Reading a nanobody interface with ribosomal protein uL18

The target was large ribosomal subunit protein uL18: MSGTFQKYQKRQRRIRSRLKRNAQGSGRLRLSVFRSNNHIYAQIIDDPNHKTLISASSAETTLKSKIGKASGCKIAEEVGKEFGRRAVKAGLKKVYFDRGAFPYHGRVAALAAGARAEGLDF

The starting binder was a nanobody: QVQLQESGGGLVQAGGSLRLSCAASGRTFSKYEMGWYRQAPGKERELVATILSSGRTVYADSVRGRFTIARDNAKNTVYLQMNSLNPEDTAVYYCNAFDPKRMSRDTYSYWGQGTQVTVSS

Folding the sequences together gives this model.
């Protein structure tokens, strides 16, 4: 693996460790966001039990059909909204946001705003 | 630290319009993701609209097409234009500033005191 990828992983681990410490005792589960070139993914993770409780992504066939053709940021916003609807329906409103080492702009920020628009609290 | 002050609330008849303003003091406004939330009696506070630092806007489905959020970075102000108001829009409206670099829990959002909007039928 290149040194660039190792730096990315080290930064991600450092950020995630700080977020977990800050969220300790809050009752908030981890909203984890991952972004590839073609897709964006969100999960609510119950770290103590090593379990994904809720997920949504632009790769899902049902979401592709529902969203249709749109810009990357619009797709991310709609994935965020669907993610929020799933989470709220499951009673999971309070989360903390884990963007890893991804910058908070573009598709990542659009997903976050969409999730908040459907009732997630972070 | 940033301080937020809302204004422009009031009583309006259904079908009417109001424009809310939120003045920010303190640090440079343009860094923040700005938003409007509302809280009706007996309900949890919910996002109405947000405007990202890029200028991209996101709306709750219940207000899309009726409400417009805008920011004026030179005046450190965010606005919410509310058209076609109905009684279900009655709530206290709160301005919010979020600094995503703080990756905050509750302590990294800044809130205004709120402004009451009442829509009569």
């Amino acid at each position: 693996m290149s040194g660039t990828f190792q730096k990315y992983q080290k930064r991600q681990r450092r950020i995630r460790s700080r977020l977990k410490r800050n969220a300790q005792g809050s009752g908030r589960l981890r909203l984890s966001v991952f972004r590839s070139n073609n897709h964006i993914y969100a999960q609510i993770i119950d770290d103590p039990n090593h379990k994904t409780l809720i997920s949504a992504s632009s790769a899902e066939t049902t979401l592709k059909s529902k969203i249709g053709k749109a810009s990357g940021c619009k797709i991310a916003e709609e994935v965020g909204k669907e993610f929020g609807r799933r989470a709220v329906k499951a009673g999971l409103k309070k989360v903390y946001f884990d963007r890893g080492a991804f910058p908070y702009h573009g598709r990542v920020a659009a997903l976050a705003a969409g999730a908040r628009a459907e009732g997630l609290d972070f | 630290q940033v301080q937020l002050q809302e204004s422009g609330g009031g009583l309006v008849q259904a079908g009417g319009s109001l424009r809310l303003s939120c003045a920010a003091s303190g640090r440079t406004f343009s860094k923040y993701e700005m938003g409007w939330y509302r809280q009706a009696p007996g309900k949890e506070r919910e996002l109405v609209a947000t405007i990202l630092s890029s200028g991209r806007t996101v709306y709750a489905d219940s207000v899309r097409g009726r409400f417009t959020i805008a920011r004026d970075n030179a005046k450190n102000t965010v606005y919410l234009q509310m058209n076609s108001l109905n009684p279900e829009d009655t709530a206290v409206y709160y301005c919010n500033a979020f600094d995503p670099k703080r990756m905050s829990r509750d302590t990294y959002s800044y809130w205004g005191q709120g402004t009451q909007v009442t829509v009569s039928s």

The site was largely helical, taking in target residues Cys73 to Arg85 and Ala109 to Glu118, with Tyr104 on a nearby loop and Leu19 and Asn22 on another helix. It mixed small alanines with long charged side chains. Residues are numbered sequentially along each chain, without an antibody scheme. All structures here were modeled, so every effect on binding is a prediction and not a measurement.

The first step was D106E in CDR3. The binder's Asp106 formed a salt bridge with target Arg28 but lay near the like charge of target Asp121. Predicted binding went up, and the change was kept. Glu106 held no steady target contact, so relief from repulsion may have outweighed the lost salt bridge.

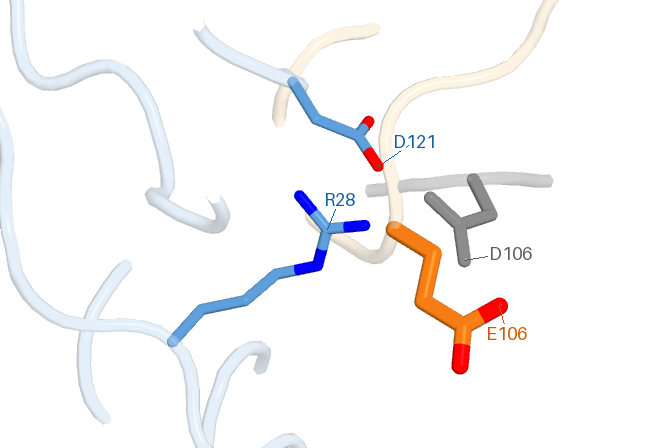
D106E beside target Arg28 and Asp121, with the old side chain gray, the new one orange and target residues blue. Throughout, dashed lines are the polar contacts of just the one model drawn; the discussion ignores those that don't recur across predictions.

Next came R56Q in CDR2, where Arg56 rested against target Cys73 and paired with target Glu77. The variant was predicted to engage the target about as strongly as the best design so far, and was not adopted. Gln56 still lay against Cys73 and hydrogen-bonded to its backbone and to Glu77. Elsewhere, binder Met103 gained contact with target Arg99, while binder Glu33 lost its salt bridge to target Arg116. Neutral hydrogen bonds apparently could replace the charge pair at position 56.

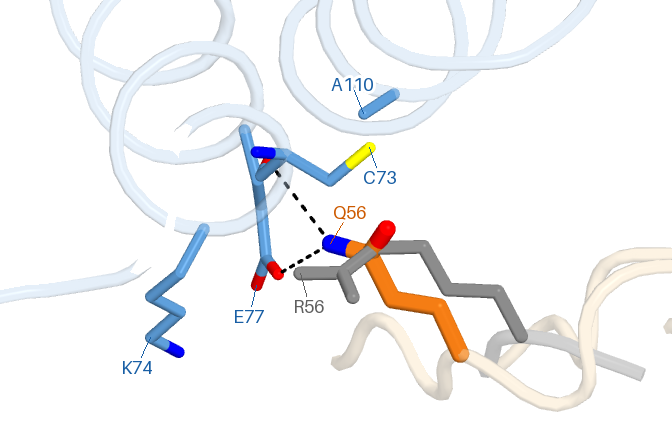
R56Q with target Cys73, Lys74, Glu77 and Ala110.

R105E reversed the charge of a CDR3 arginine that leaned on target Asn22. This mutant was expected to bind far less avidly and was discarded. The model could not place it reliably on the target, and the one contact with Asn22 did not explain so large a loss.

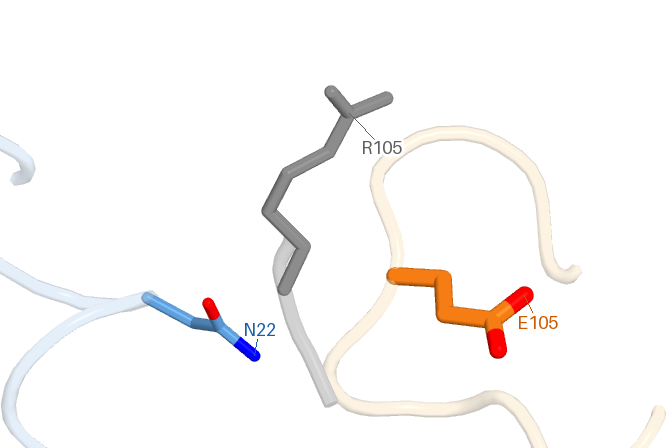
R105E laid onto the earlier design's pose, beside target Asn22.

L52M altered a CDR2 leucine that sat against target Ala109. In the model it made the binder bind worse, so leucine stayed. Met52 reached both Ala109 and Ala110, but a flexible chain may have covered this shallow surface less snugly than a compact one.

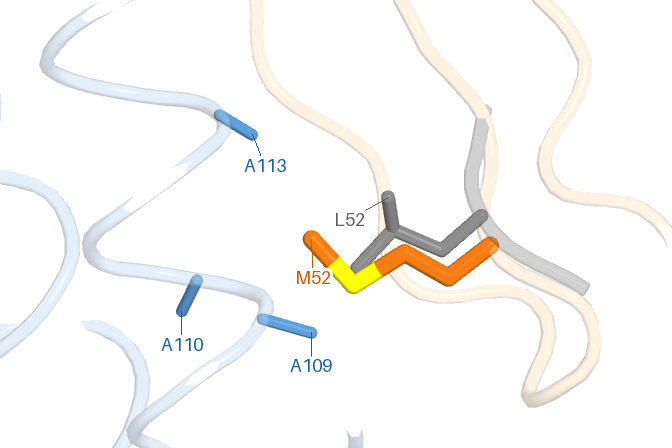
L52M with target Ala109, Ala110 and Ala113.

R56D put an acid in place of the arginine touching target Cys73 and Glu77. The variant performed worse in prediction than the best design so far and was dropped. Asp56 only grazed Cys73. It was probably too short to reach well, and its charge was a poor match for Glu77.

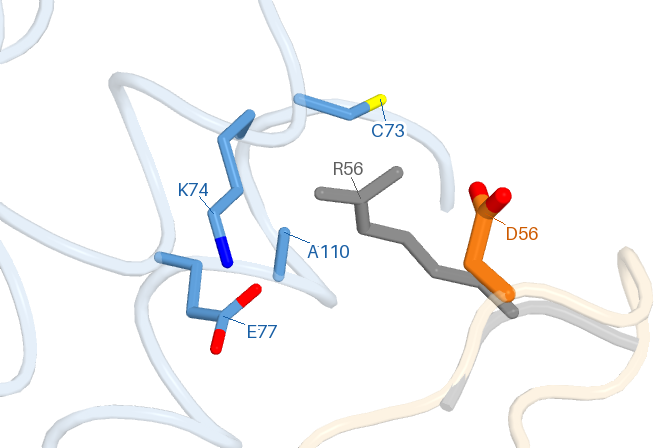
R56D with target Cys73, Lys74, Glu77 and Ala110.

V58I added one carbon to a CDR2 valine nestled against target Glu77 and Ala113. This was a predicted downgrade, and valine remained. Ile58 touched the same two residues, which suggested that the extra bulk crowded a space already filled.

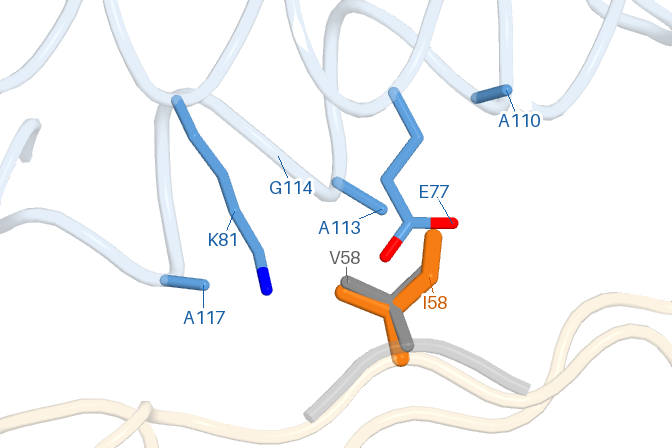
V58I with target Glu77, Ala110, Ala113, Gly114 and Ala117.

L52F replaced the leucine over target Ala109 with an aromatic ring. Computed binding went down, and the change was rejected. Phe52 contacted Ala109 and Ala113, while binder Glu44 came near the like charge of target Asp121. As with methionine, touching another alanine did not help, perhaps because the larger side chain disturbed the fit.

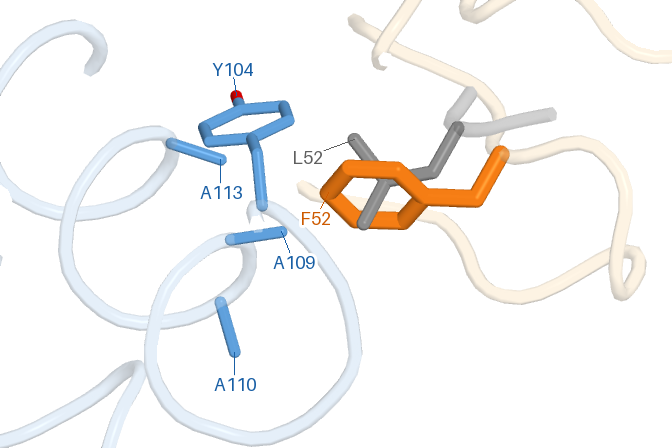
L52F with target Tyr104, Ala109, Ala110 and Ala113.

F98L removed the ring from a CDR3 phenylalanine lying against target Arg116. The variant was predicted to engage the target more strongly, and it joined D106E in the best design so far. Leu98 only brushed target Tyr104 and Arg116, so its own contacts did not explain the gain. A smaller side chain may have let its neighbors settle better.

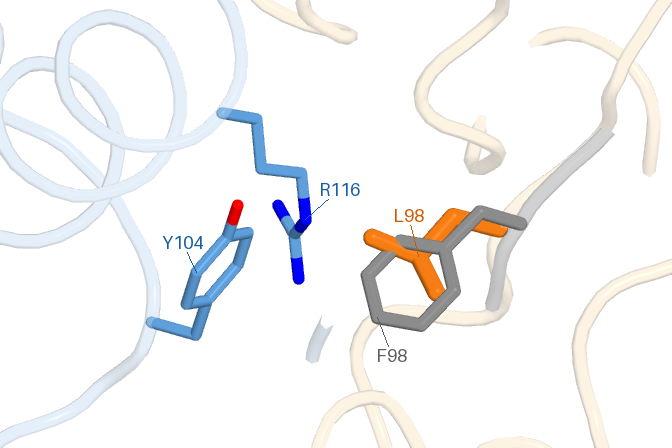
F98L with target Tyr104 and Arg116.

R105K kept the positive charge of Arg105, which now made only faint contact with target Asn22. The mutant was expected to bind much as the best design so far did, and arginine stayed. Lys105 rested on target Leu19 instead, apparently trading one modest contact for another.

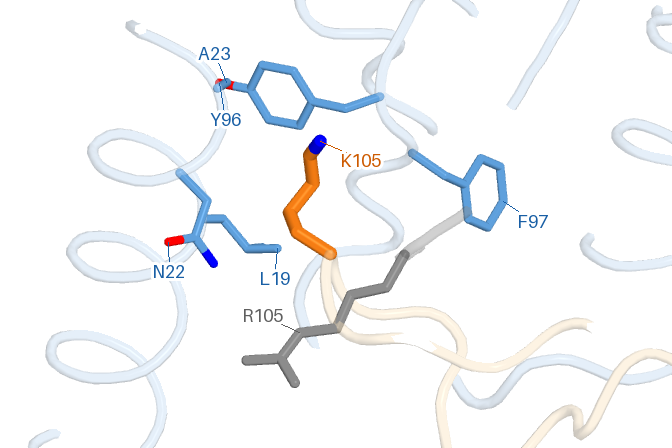
R105K with target Leu19, Asn22, Ala23, Tyr96 and Phe97.

M103L changed a CDR3 methionine that lay against target Phe97 and Tyr104. It made little difference to modeled binding and was not kept. Leu103 had just glancing contact with target Arg18 and Arg99, suggesting that methionine's packing against the two rings was not essential.

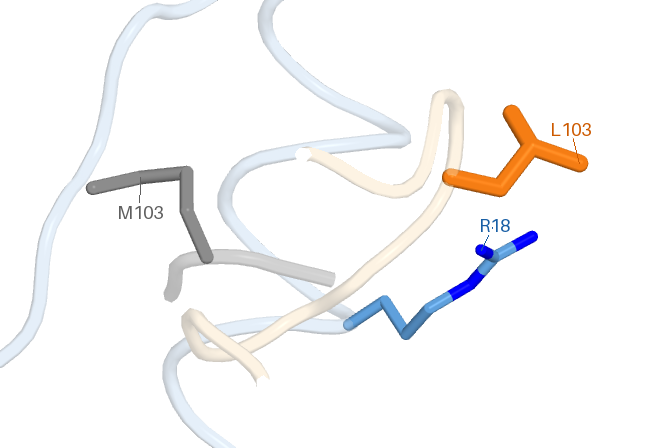
M103L near target Arg18, with the old binder laid onto the new pose.

V58L lengthened the valine against target Glu77 and Ala113 and moved its branch point outward. The variant performed far worse in prediction and was abandoned. No trustworthy binding pose emerged. Taken with isoleucine, this pointed to a tight space that tolerated little beyond valine.

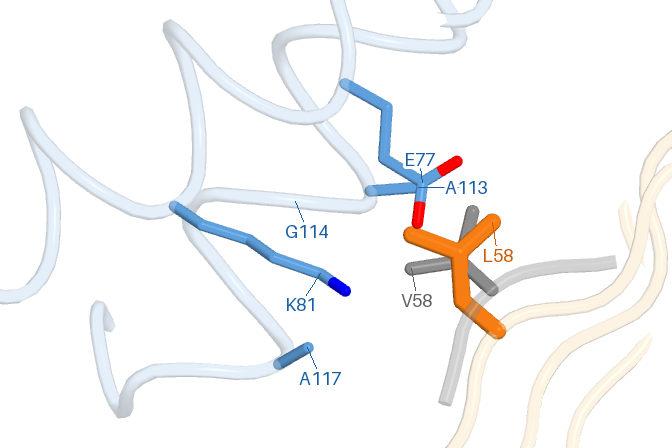
V58L with target Glu77, Lys81, Ala113, Gly114 and Ala117.

The next step was E33Y in CDR1. Glu33 packed against target Tyr104, hydrogen-bonded to it and formed a salt bridge with target Arg116. The change was a large predicted downgrade, so glutamate stayed. The complex could not be modeled with confidence. Tyrosine could not supply the charge pair, and its ring probably crowded the space as well.

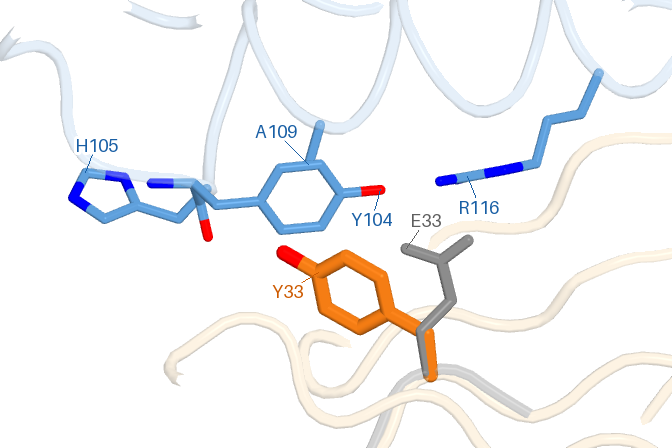
E33Y laid onto the earlier design's pose, with target Tyr104, His105, Ala109 and Arg116.

R56Y placed a tyrosine where arginine touched target Cys73 and paired with Glu77. Predicted binding went up, and the change was carried forward with D106E and F98L. Tyr56 hydrogen-bonded to the target backbone at Cys73 and Lys74 and to Glu77, and it packed against Cys73, Glu77 and Ala110. It seemed to combine the polar reach of glutamine with a broad, rigid packing surface.

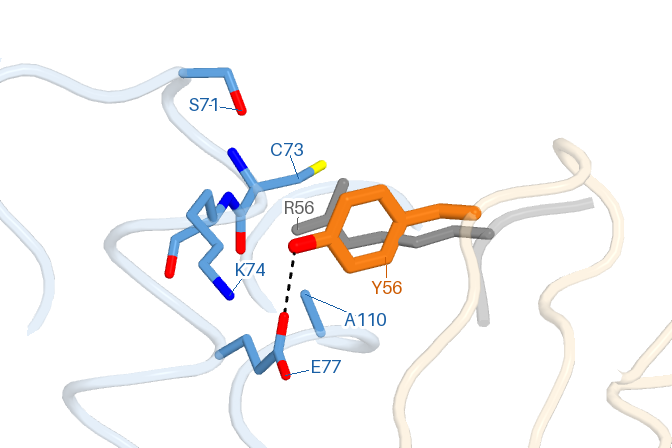
R56Y with target Ser71, Cys73, Lys74, Glu77 and Ala110.

Y56N then shortened that tyrosine, with its hydrogen bonds and packing around target Cys73, Lys74, Glu77 and Ala110. The variant was predicted to engage the target less strongly, and tyrosine was retained. Asn56 hardly reached Cys73, and binder Arg105 came near the like charge of target Arg18. Since neutral asparagine fell short as aspartate had, length appeared to matter here apart from charge.

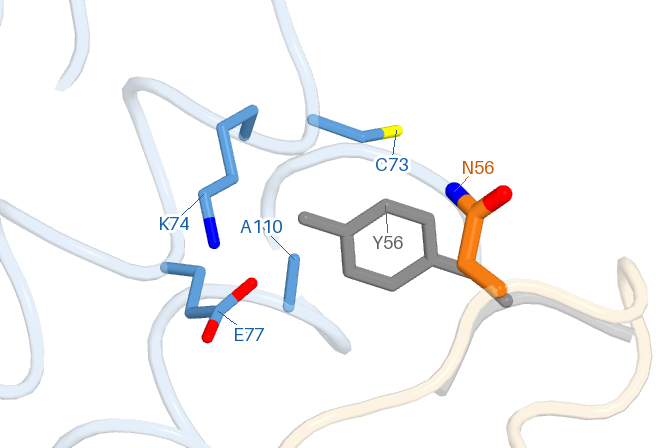
Y56N with target Cys73, Lys74, Glu77 and Ala110.

R105Y replaced Arg105, which by now hydrogen-bonded to target Ser26 and lay against target Arg28 despite their shared charge. The mutant was expected to bind about as avidly as the best design so far and was not adopted. Tyr105 settled against target Asn22 and Tyr96. A positive charge thus seemed unnecessary here, although the negative glutamate had fared badly.

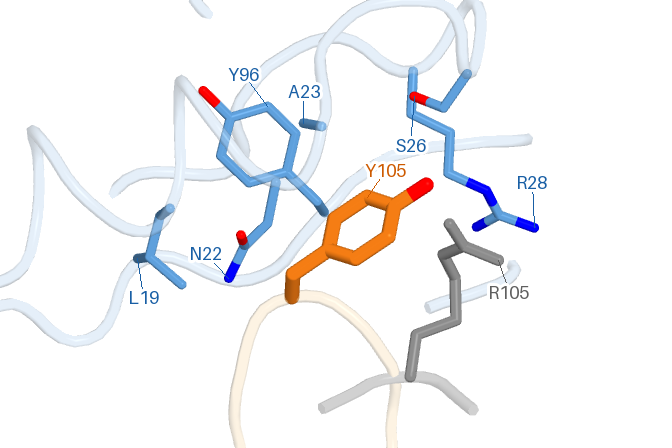
R105Y with target Leu19, Asn22, Ser26, Arg28 and Tyr96, the old binder laid onto the new pose.

E33Y was then tried on the design carrying Tyr56, where Glu33 still held target Tyr104 and Arg116 as before. It made modeled binding far worse and was discarded. Again no reliable pose was found, so the improvement at position 56 apparently could not make up for replacing this glutamate.

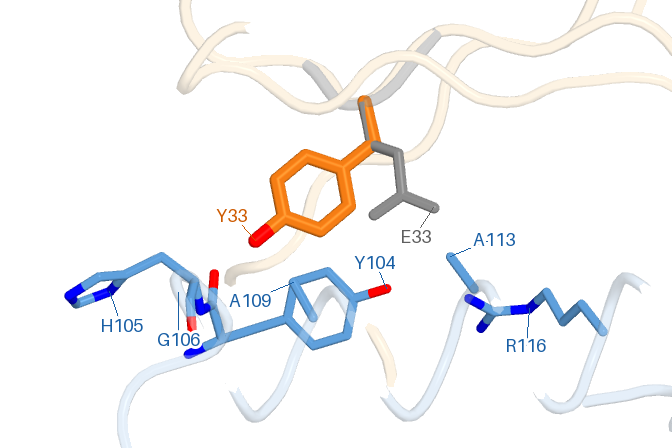
E33Y laid onto the earlier design's pose, with target Tyr104, His105, Gly106, Ala109, Ala113 and Arg116.

The best design overall carried R56Y, F98L and D106E. It was predicted to bind far better than the starting nanobody, with a confidently modeled interface.

Its sequence was: QVQLQESGGGLVQAGGSLRLSCAASGRTFSKYEMGWYRQAPGKERELVATILSSGYTVYADSVRGRFTIARDNAKNTVYLQMNSLNPEDTAVYYCNALDPKRMSRETYSYWGQGTQVTVSS

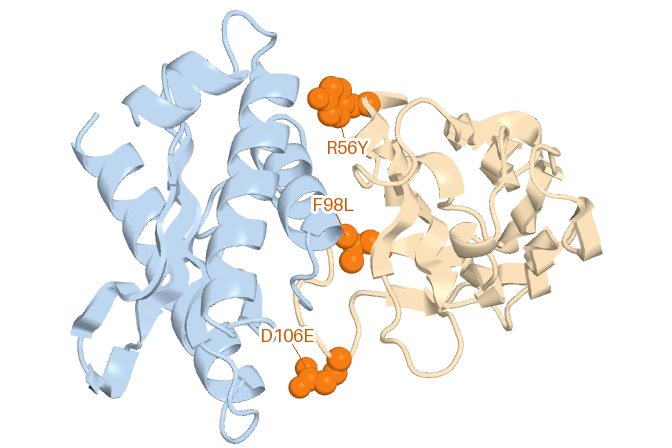
The whole final complex, with the target pale blue, the binder pale orange and the side chains that differ from the start as orange spheres.

The predictions favored a binder with glutamate at position 33 to meet target Tyr104 and Arg116, and compact hydrophobic residues, Leu52 and Val58, over the target's alanine-rich helix. At position 56 they favored a long hydrogen-bonding side chain, best of all tyrosine, to reach target Cys73, Lys74 and Glu77. Leucine was preferred to phenylalanine at 98, and glutamate to aspartate at 106, while positions 103 and 105 allowed some variety. The binder's framework also supplied salt bridges, from Glu44 to target Lys93, Asp61 to Lys81 and Arg85, and Arg64 to Glu77, though these positions were never varied. The changes to avoid, by these predictions, were tyrosine at 33, larger or longer side chains at 52 and 58, short ones at 56, and glutamate at 105.